# Minibinder interface with a Megamonas sigma factor

The target is a sigma-70 family RNA polymerase sigma factor from Megamonas, possibly a single domain of it.

Target sequence: MKDIRKDIKETLSNYNLFKTRIKIIKNDLEAFKLIQSCYTNKLTQLGYTKEKKEHLQHELKQLTLIVHNIDNILQRLTIREREIIIKKYILKYTWINIANELQISVKTCQRAEQSALNKIIKILSILNSEVVNNEYS

Starting binder sequence: MTKKEFLDKLEEIAEKRGHEGLYLLVKFVLEMEKEDDEDVSADEVIEKVREKNLSDSNFSVVKSLIKAVFS

Predicted starting complex, target first:
């Protein structure tokens, strides 16, 4: 049984890791560019470097899209929903800390979380239906 | 440590941290100037890499990787 809510929560929880990986890949791709300009025979002989570069470029494109989609989704939430989602999944606060900071009950926080997740599911459904090579997984 | 020992350790650290391209850059820089059994120091390798005009961000990363090998 697929649990789309669990997948969404995991993706949100990795947001900062995705941003860090993007920075790492960009730095590595600069290094490959310099190697190509300074050491053309070495790069050609390695073949492996070209394949690794292509994999990094593909990963960079995918991660950039994921981060962009997270940013877009967060902008579509109410201020309260966004605040709760960021605190819970990106900043990794406990429900009790969030409730105390916002001066509402844990139950109210969790209801807002569920409302946010329902909106995220709807937004992702629309984005998937707009992509020509959309595949269900 | 020798060039060979340095590059072997750098390869391991760079692979674990996802910086294979920076490893290869350092490797090729040293291949043009050093034999496998010659000693290298962190400062020497850093200066040779500095001559390649990496961005400030990328140079900071490669400097950190080089220093980690010698720490």
């Amino acid at each position: 049984m697929k649990d789309i809510r669990k997948d969404i929560k995991e993706t949100l929880s990795n947001y900062n890791l995705f941003k860090t990986r993007i920075k790492i890949i960009k730095n590595d791709l600069e290094a490959f560019k310099l190697i190509q300009s300074c050491y053309t025979n070495k790069l050609t002989q390695l073949g492996y470097t070209k394949e690794k570069k292509e994999h990094l470029q593909h990963e960079l494109k995918q991660l950039t899209l994921i981060v962009h989609n997270i940013d877009n989704i967060l902008q579509r939430l109410t201020i309260r929903e966004r605040e709760i989602i960021i605190k819970k999944y990106i900043l990794k606060y406990t429900w009790i800390n969030i409730a105390n900071e916002l001066q509402i009950s844990v139950k109210t926080c969790q209801r807002a979380e569920q409302s946010a997740l329902n909106k995220i599911i709807k937004i992702l459904s629309i984005l998937n239906s707009e992509v020509v090579n959309n595949e269900y997984s | 440590m020798t060039k060979k020992e340095f590059l072997d350790k750098l390869e391991e650290i760079a692979e674990k941290r996802g910086h294979e391209g920076l490893y290869l850059l350092v490797k090729f820089v040293l291949e043009m100037e050093k034999e496998d059994d010659e000693d290298v120091s962190a400062d020497e390798v850093i200066e040779k890499v500095r001559e390649k005009n990496l961005s400030d961000s990328n140079f900071s990363v490669v400097k950190s990787l080089i220093k980690a090998v010698f720490s």

All structures and binding effects here are computed predictions, not experimental measurements.

## Around target Y39

Trial 1 makes the change K52E in binder helix 3, where the lysine hydrogen-bonds to target Y39. Predicted binding is essentially unchanged, and the starting design remains the baseline. The glutamate only grazes Y39, while binder S57 gains a hydrogen bond to target N27. The lysine's bond may be dispensable, or the new one may compensate.

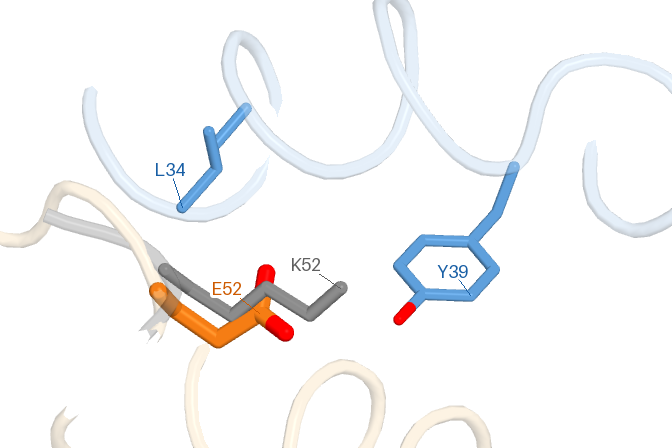
K52E beside target L34 and Y39, with the old side chain gray, the new one orange and target residues blue. The close-ups each come from a single predicted structure, whose polar contacts are dashed; a bond that most other predictions lack is treated as absent in the text.

Trial 2 tests M32E in binder helix 2, replacing a methionine that rests against target Y39. The change is predicted to strengthen binding and joins the baseline. Glutamate keeps the same contact, so the contacts alone do not explain the gain. Its carboxylate may suit a site near the tyrosine hydroxyl.

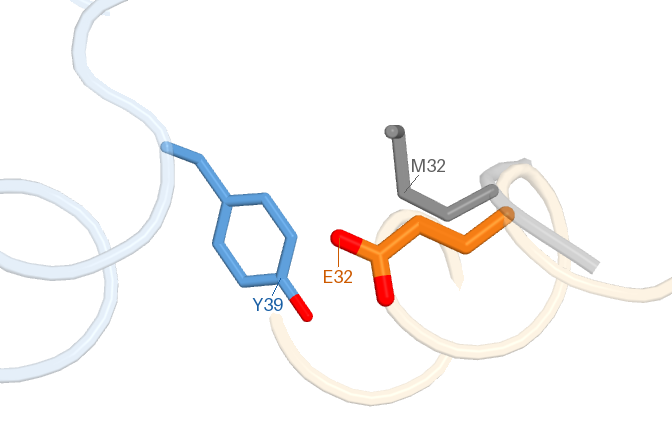
M32E with target Y39.

## The target helix from N27 to I35

Trial 3 introduces L25E in binder helix 2, where the leucine lies against target I35. The result is a large predicted loss, and the baseline stands. The model cannot place the variant reliably, probably because burying a charge against a hydrophobic surface costs too much hydration.

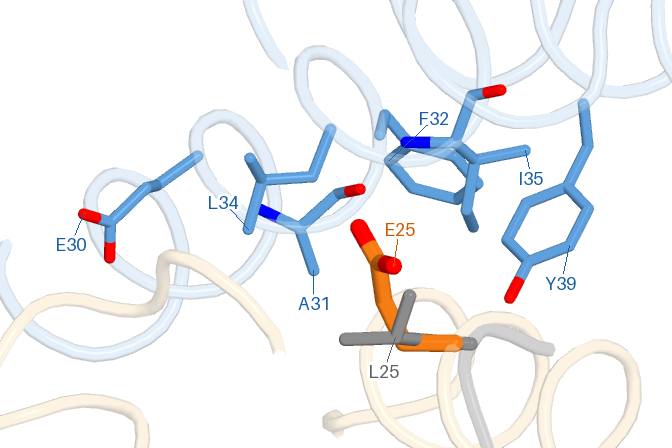
L25E, overlaid on the baseline pose, with target A31, L34, I35 and Y39.

Trial 4 makes N58E in binder helix 4. The asparagine sits against target N27 and E30, hydrogen-bonding to the backbone of N27 and to E30. By the model, this variant is far less likely to bind, and it is dropped. No dependable arrangement emerges. A longer, negative side chain plausibly crowds the site and repels E30.

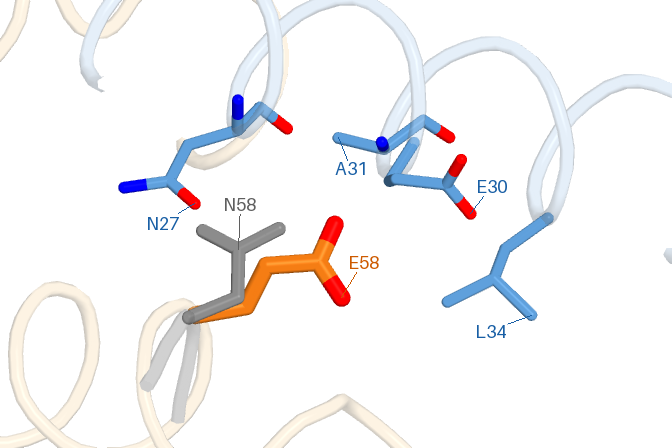
N58E near target N27, E30, A31 and L34.

Trial 5 pairs L22F with E32K. Binder L22 touches target A31 and hydrogen-bonds through its backbone to target D28, while binder E32 leans on target Y39. Predicted binding is sharply reduced, so neither change is kept. The binder's placement becomes uncertain. The ring may not fit against A31, or the charge reversal may be unfavorable near target K42, but the trial cannot separate these effects.

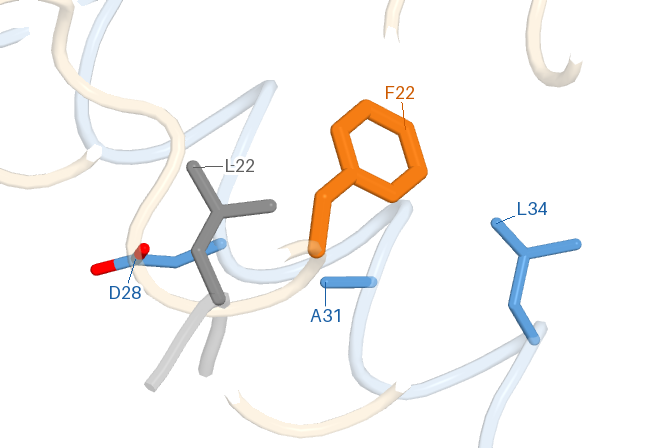
L22F with target D28, A31 and L34.

## The patch around target I35 and K42

Trial 6 combines K27Y and F28M in binder helix 2. K27 just brushes target Q45, and F28 lies against target I35, Y39, K42 and Q45. The pair is predicted to weaken binding and is set aside. Both new side chains reach target L46, and the methionine retains Y39 and K42 but gives up I35 and Q45. The salt bridge from binder E31 to target K42 also disappears. Poorer coverage of I35 could matter, though either change may be responsible.

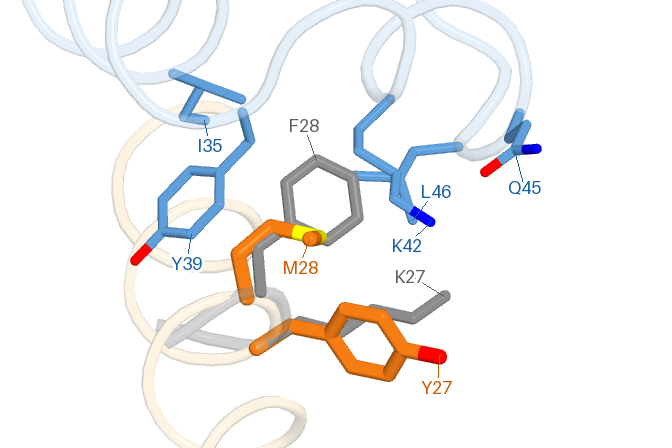
K27Y and F28M with target I35, Y39, K42, Q45 and L46.

Trial 7 tries F28W alone, at the phenylalanine touching target I35, Y39, K42 and Q45. It is predicted to destabilize the complex severely and is not kept. The model finds no convincing binding mode. Tryptophan is also aromatic, so its greater bulk is the likely problem.

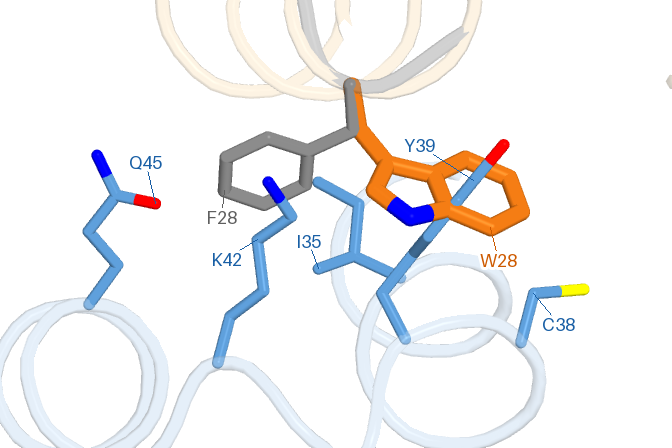
F28W, overlaid on the baseline pose, with target I35, C38, Y39, K42 and Q45.

Trial 8 makes K27A and F28P, replacing the lysine at the edge of target Q45 and the ring that covers target I35, Y39 and K42. A large predicted loss follows, leaving the baseline as it is. The variant has no reliable docked position. Proline lacks the backbone NH that a helix needs and may distort helix 2, although the alanine's contribution is not isolated.

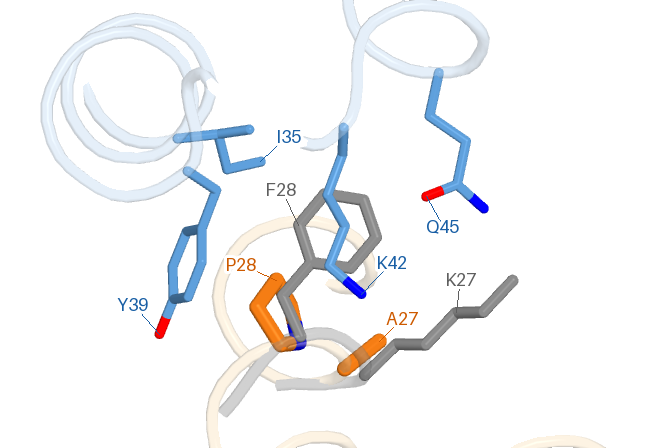
K27A and F28P, overlaid on the baseline pose, with target I35, Y39, K42 and Q45.

## Along the target surface from N27 to Y39

Trial 9 tests N58A, at the binder asparagine that hydrogen-bonds to target E30 and the backbone of target N27. Predicted binding is improved, and the baseline now carries M32E and N58A. Alanine nestles against N27 and hydrogen-bonds to it through its own backbone. New contacts also form from binder S57 to target N27, binder L54 to target E30, and binder L24 to target F32. A small, uncharged residue probably lets helix 4 settle more closely, which also fits the glutamate result.

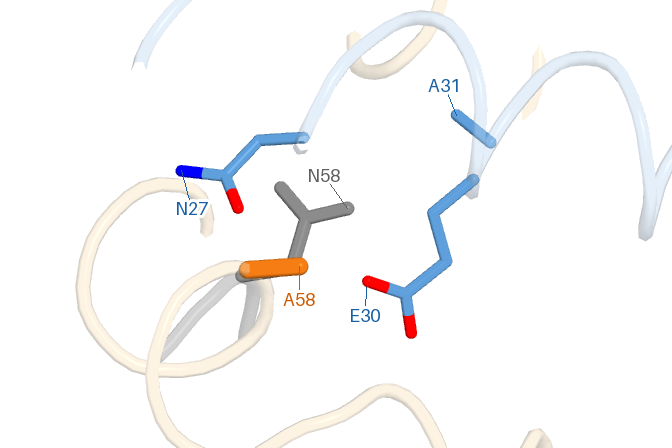
N58A with target N27, E30 and A31.

Trial 10 combines L22A and L25I. Binder L22 contacts target D28 and A31, and binder L25 spans target A31, L34 and I35. By the model, the variant is less likely to bind, and both leucines stay. Alanine hardly reaches D28 or A31, and isoleucine loses L34. The backbone bonds from binder positions 20 and 22 to D28 vanish, as do the E31 salt bridge and the L24 contact. Together, the changes seem to loosen the seating of helix 2.

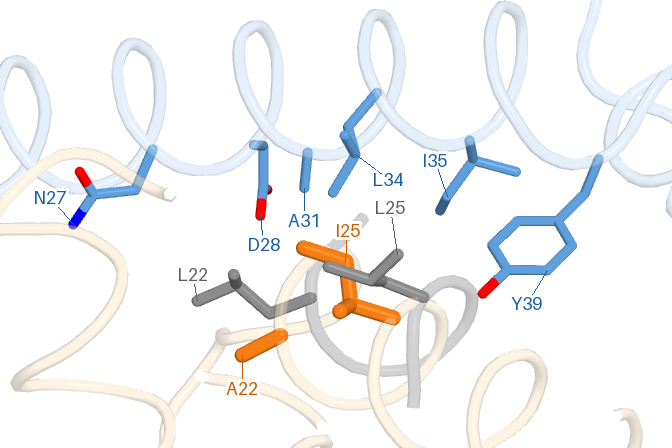
L22A and L25I with target D28, A31, L34 and I35.

Trial 11 makes L25F alone, at the leucine covering target A31, L34 and I35. This is predicted to weaken binding and is not carried forward. The ring keeps L34 and I35 but trades A31 for Y39. Binder L22 picks up target N27, while binder L24, K52 and L54 lose contacts with target F32, Y39 and E30, respectively. The site appears to need leucine's shape as well as its hydrophobicity.

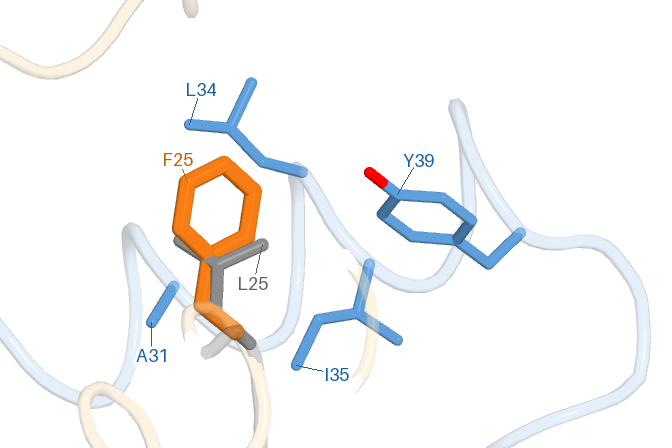
L25F with target A31, L34, I35 and Y39.

Trial 12 pairs K52R with L54I. Binder K52 hydrogen-bonds to target Y39, and L54, in the following loop, rests on target E30 and L34. Predicted binding is reduced, so the baseline holds. Arginine preserves the hydrogen bond, but isoleucine touches only L34, and binder L24 leaves target F32. Isoleucine's earlier branch point may fit less well, though arginine could also contribute.

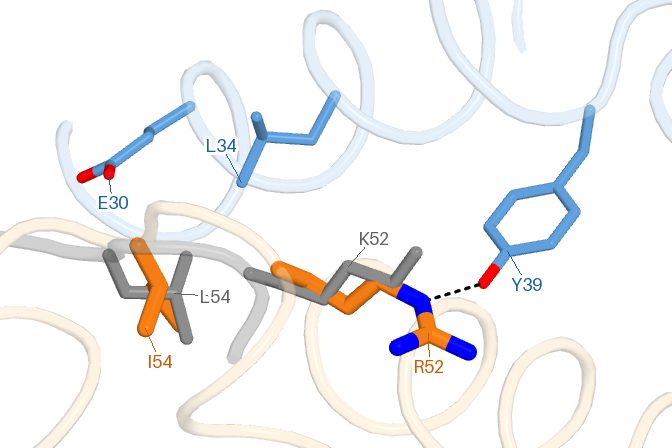
K52R and L54I with target E30, L34 and Y39.

## The sites at target D28 and K42

Trial 13 combines G21H and F28I. G21, near the start of binder helix 2, offers only a backbone hydrogen bond to target D28, while F28 contacts target I35, Y39, K42 and L46. Predicted binding stays about level, and neither change is adopted. Histidine keeps the backbone bond, hydrogen-bonds to target D28 and Y48, and lies against them, A31 and F32. Isoleucine loses L46, binder L24 and L25 lose target F32 and L34, and the E31 salt bridge breaks. Gains and losses may cancel.

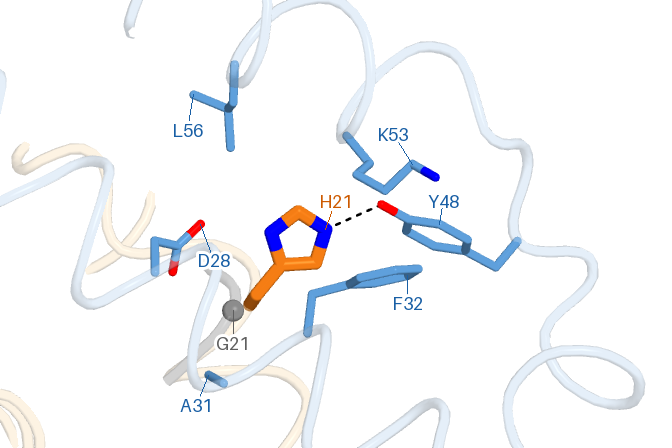
G21H with target D28, A31, F32, Y48, K53 and L56.

Trial 14 makes H19Y and G21F. H19, in the loop before binder helix 2, touches target I24, and G21 has its backbone bond to target D28. The pair is predicted to stabilize the complex, and both changes enter the baseline. Tyrosine keeps I24 and adds D28. Phenylalanine retains the backbone bond and fills a pocket lined by target D28, A31, F32, Y48, K53 and L56, while binder L24 loses F32. Burying this ring is a plausible source of the gain, but neither change is tested alone.

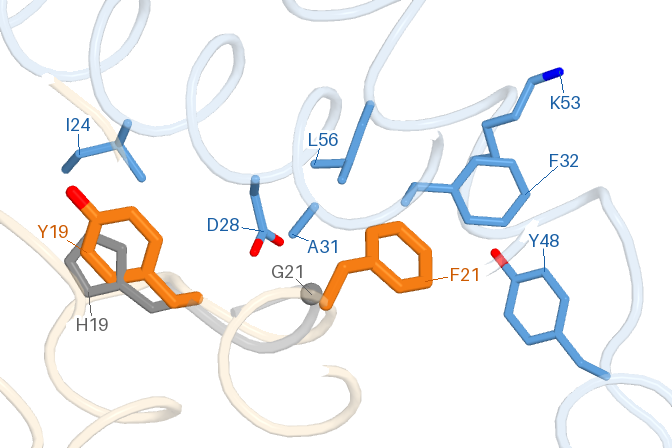
H19Y and G21F with target I24, D28, A31, F32, Y48, K53 and L56.

Trial 15 introduces F28E, replacing the ring that sits against target I35, Y39, K42 and L46. Predicted binding falls steeply, and the change is discarded. The model cannot settle on a complex. Any attraction to K42 apparently fails to pay for a charge among hydrophobic neighbors.

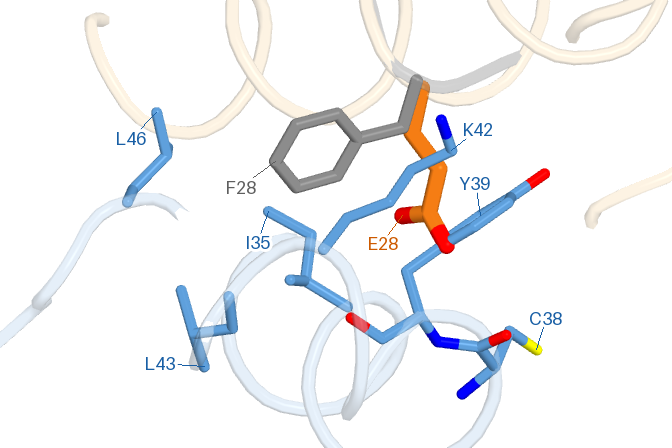
F28E, overlaid on the baseline pose, with target I35, Y39, K42, L43 and L46.

Trial 16 tests F28I alone, against the same target I35, Y39, K42 and L46. There is no clear predicted gain or loss, so the baseline keeps F28. Isoleucine maintains those contacts, and binder F21 reaches target L43. The E31 salt bridge is lost, along with hydrogen bonds from binder E32 to target Y39 and binder A58 to target N27. Aromaticity seems optional here if a hydrophobic side chain fits.

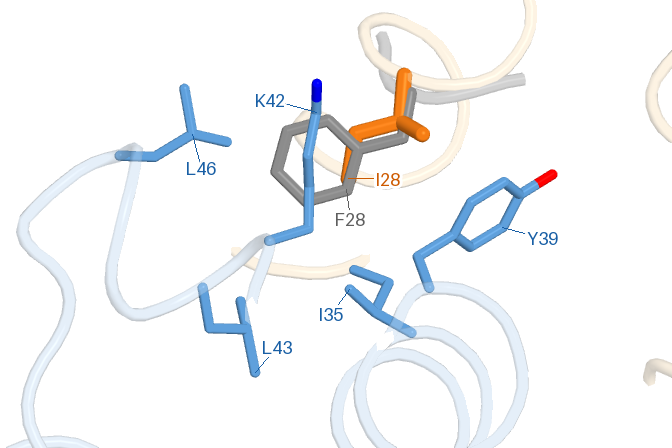
F28I with target I35, Y39, K42, L43 and L46.

## What this target wants

The best design comes from trial 14 and carries H19Y, G21F, M32E and N58A. It has a confidently modelled interface and is predicted to bind far better than the start.

Final binder sequence: MTKKEFLDKLEEIAEKRGYEFLYLLVKFVLEEEKEDDEDVSADEVIEKVREKNLSDSAFSVVKSLIKAVFS

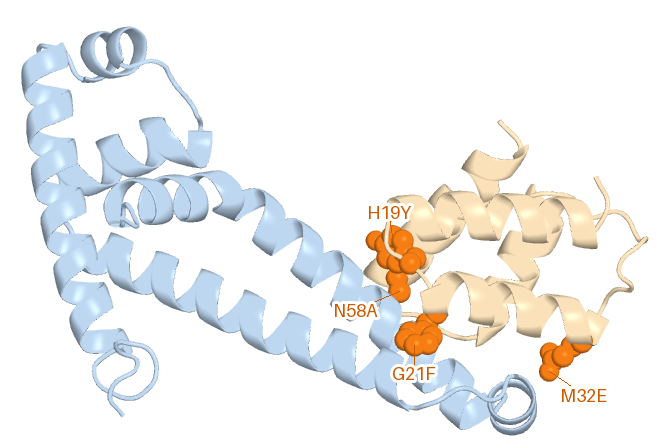
The final complex, with the target pale blue, the binder pale orange and side chains that differ from the start as orange spheres.

The predictions favor a hydrophobic stripe along binder helix 2: leucines at 22 and 25 over target A31, L34 and I35, and phenylalanine or isoleucine at 28 against target I35, Y39, K42 and L46. As a pair, they favor tyrosine at 19 beside target I24 and phenylalanine at 21 in the pocket by target F32 and Y48.

Polar contacts frame this stripe. The binder backbone at 20 to 22 hydrogen-bonds to target D28, binder E20 and E31 form salt bridges with target K52 and K42, and the favored glutamate at 32 hydrogen-bonds to target Y39. Binder L54 and S55 cover target E30, and small alanine is preferred at 58, beside target N27.

The predictions disfavor glutamate at 25, 28 and 58, and extra bulk such as phenylalanine at 25 or tryptophan at 28. Proline at 28 and altered side chains at 22 and 54 also look risky, though each is tested only alongside another change.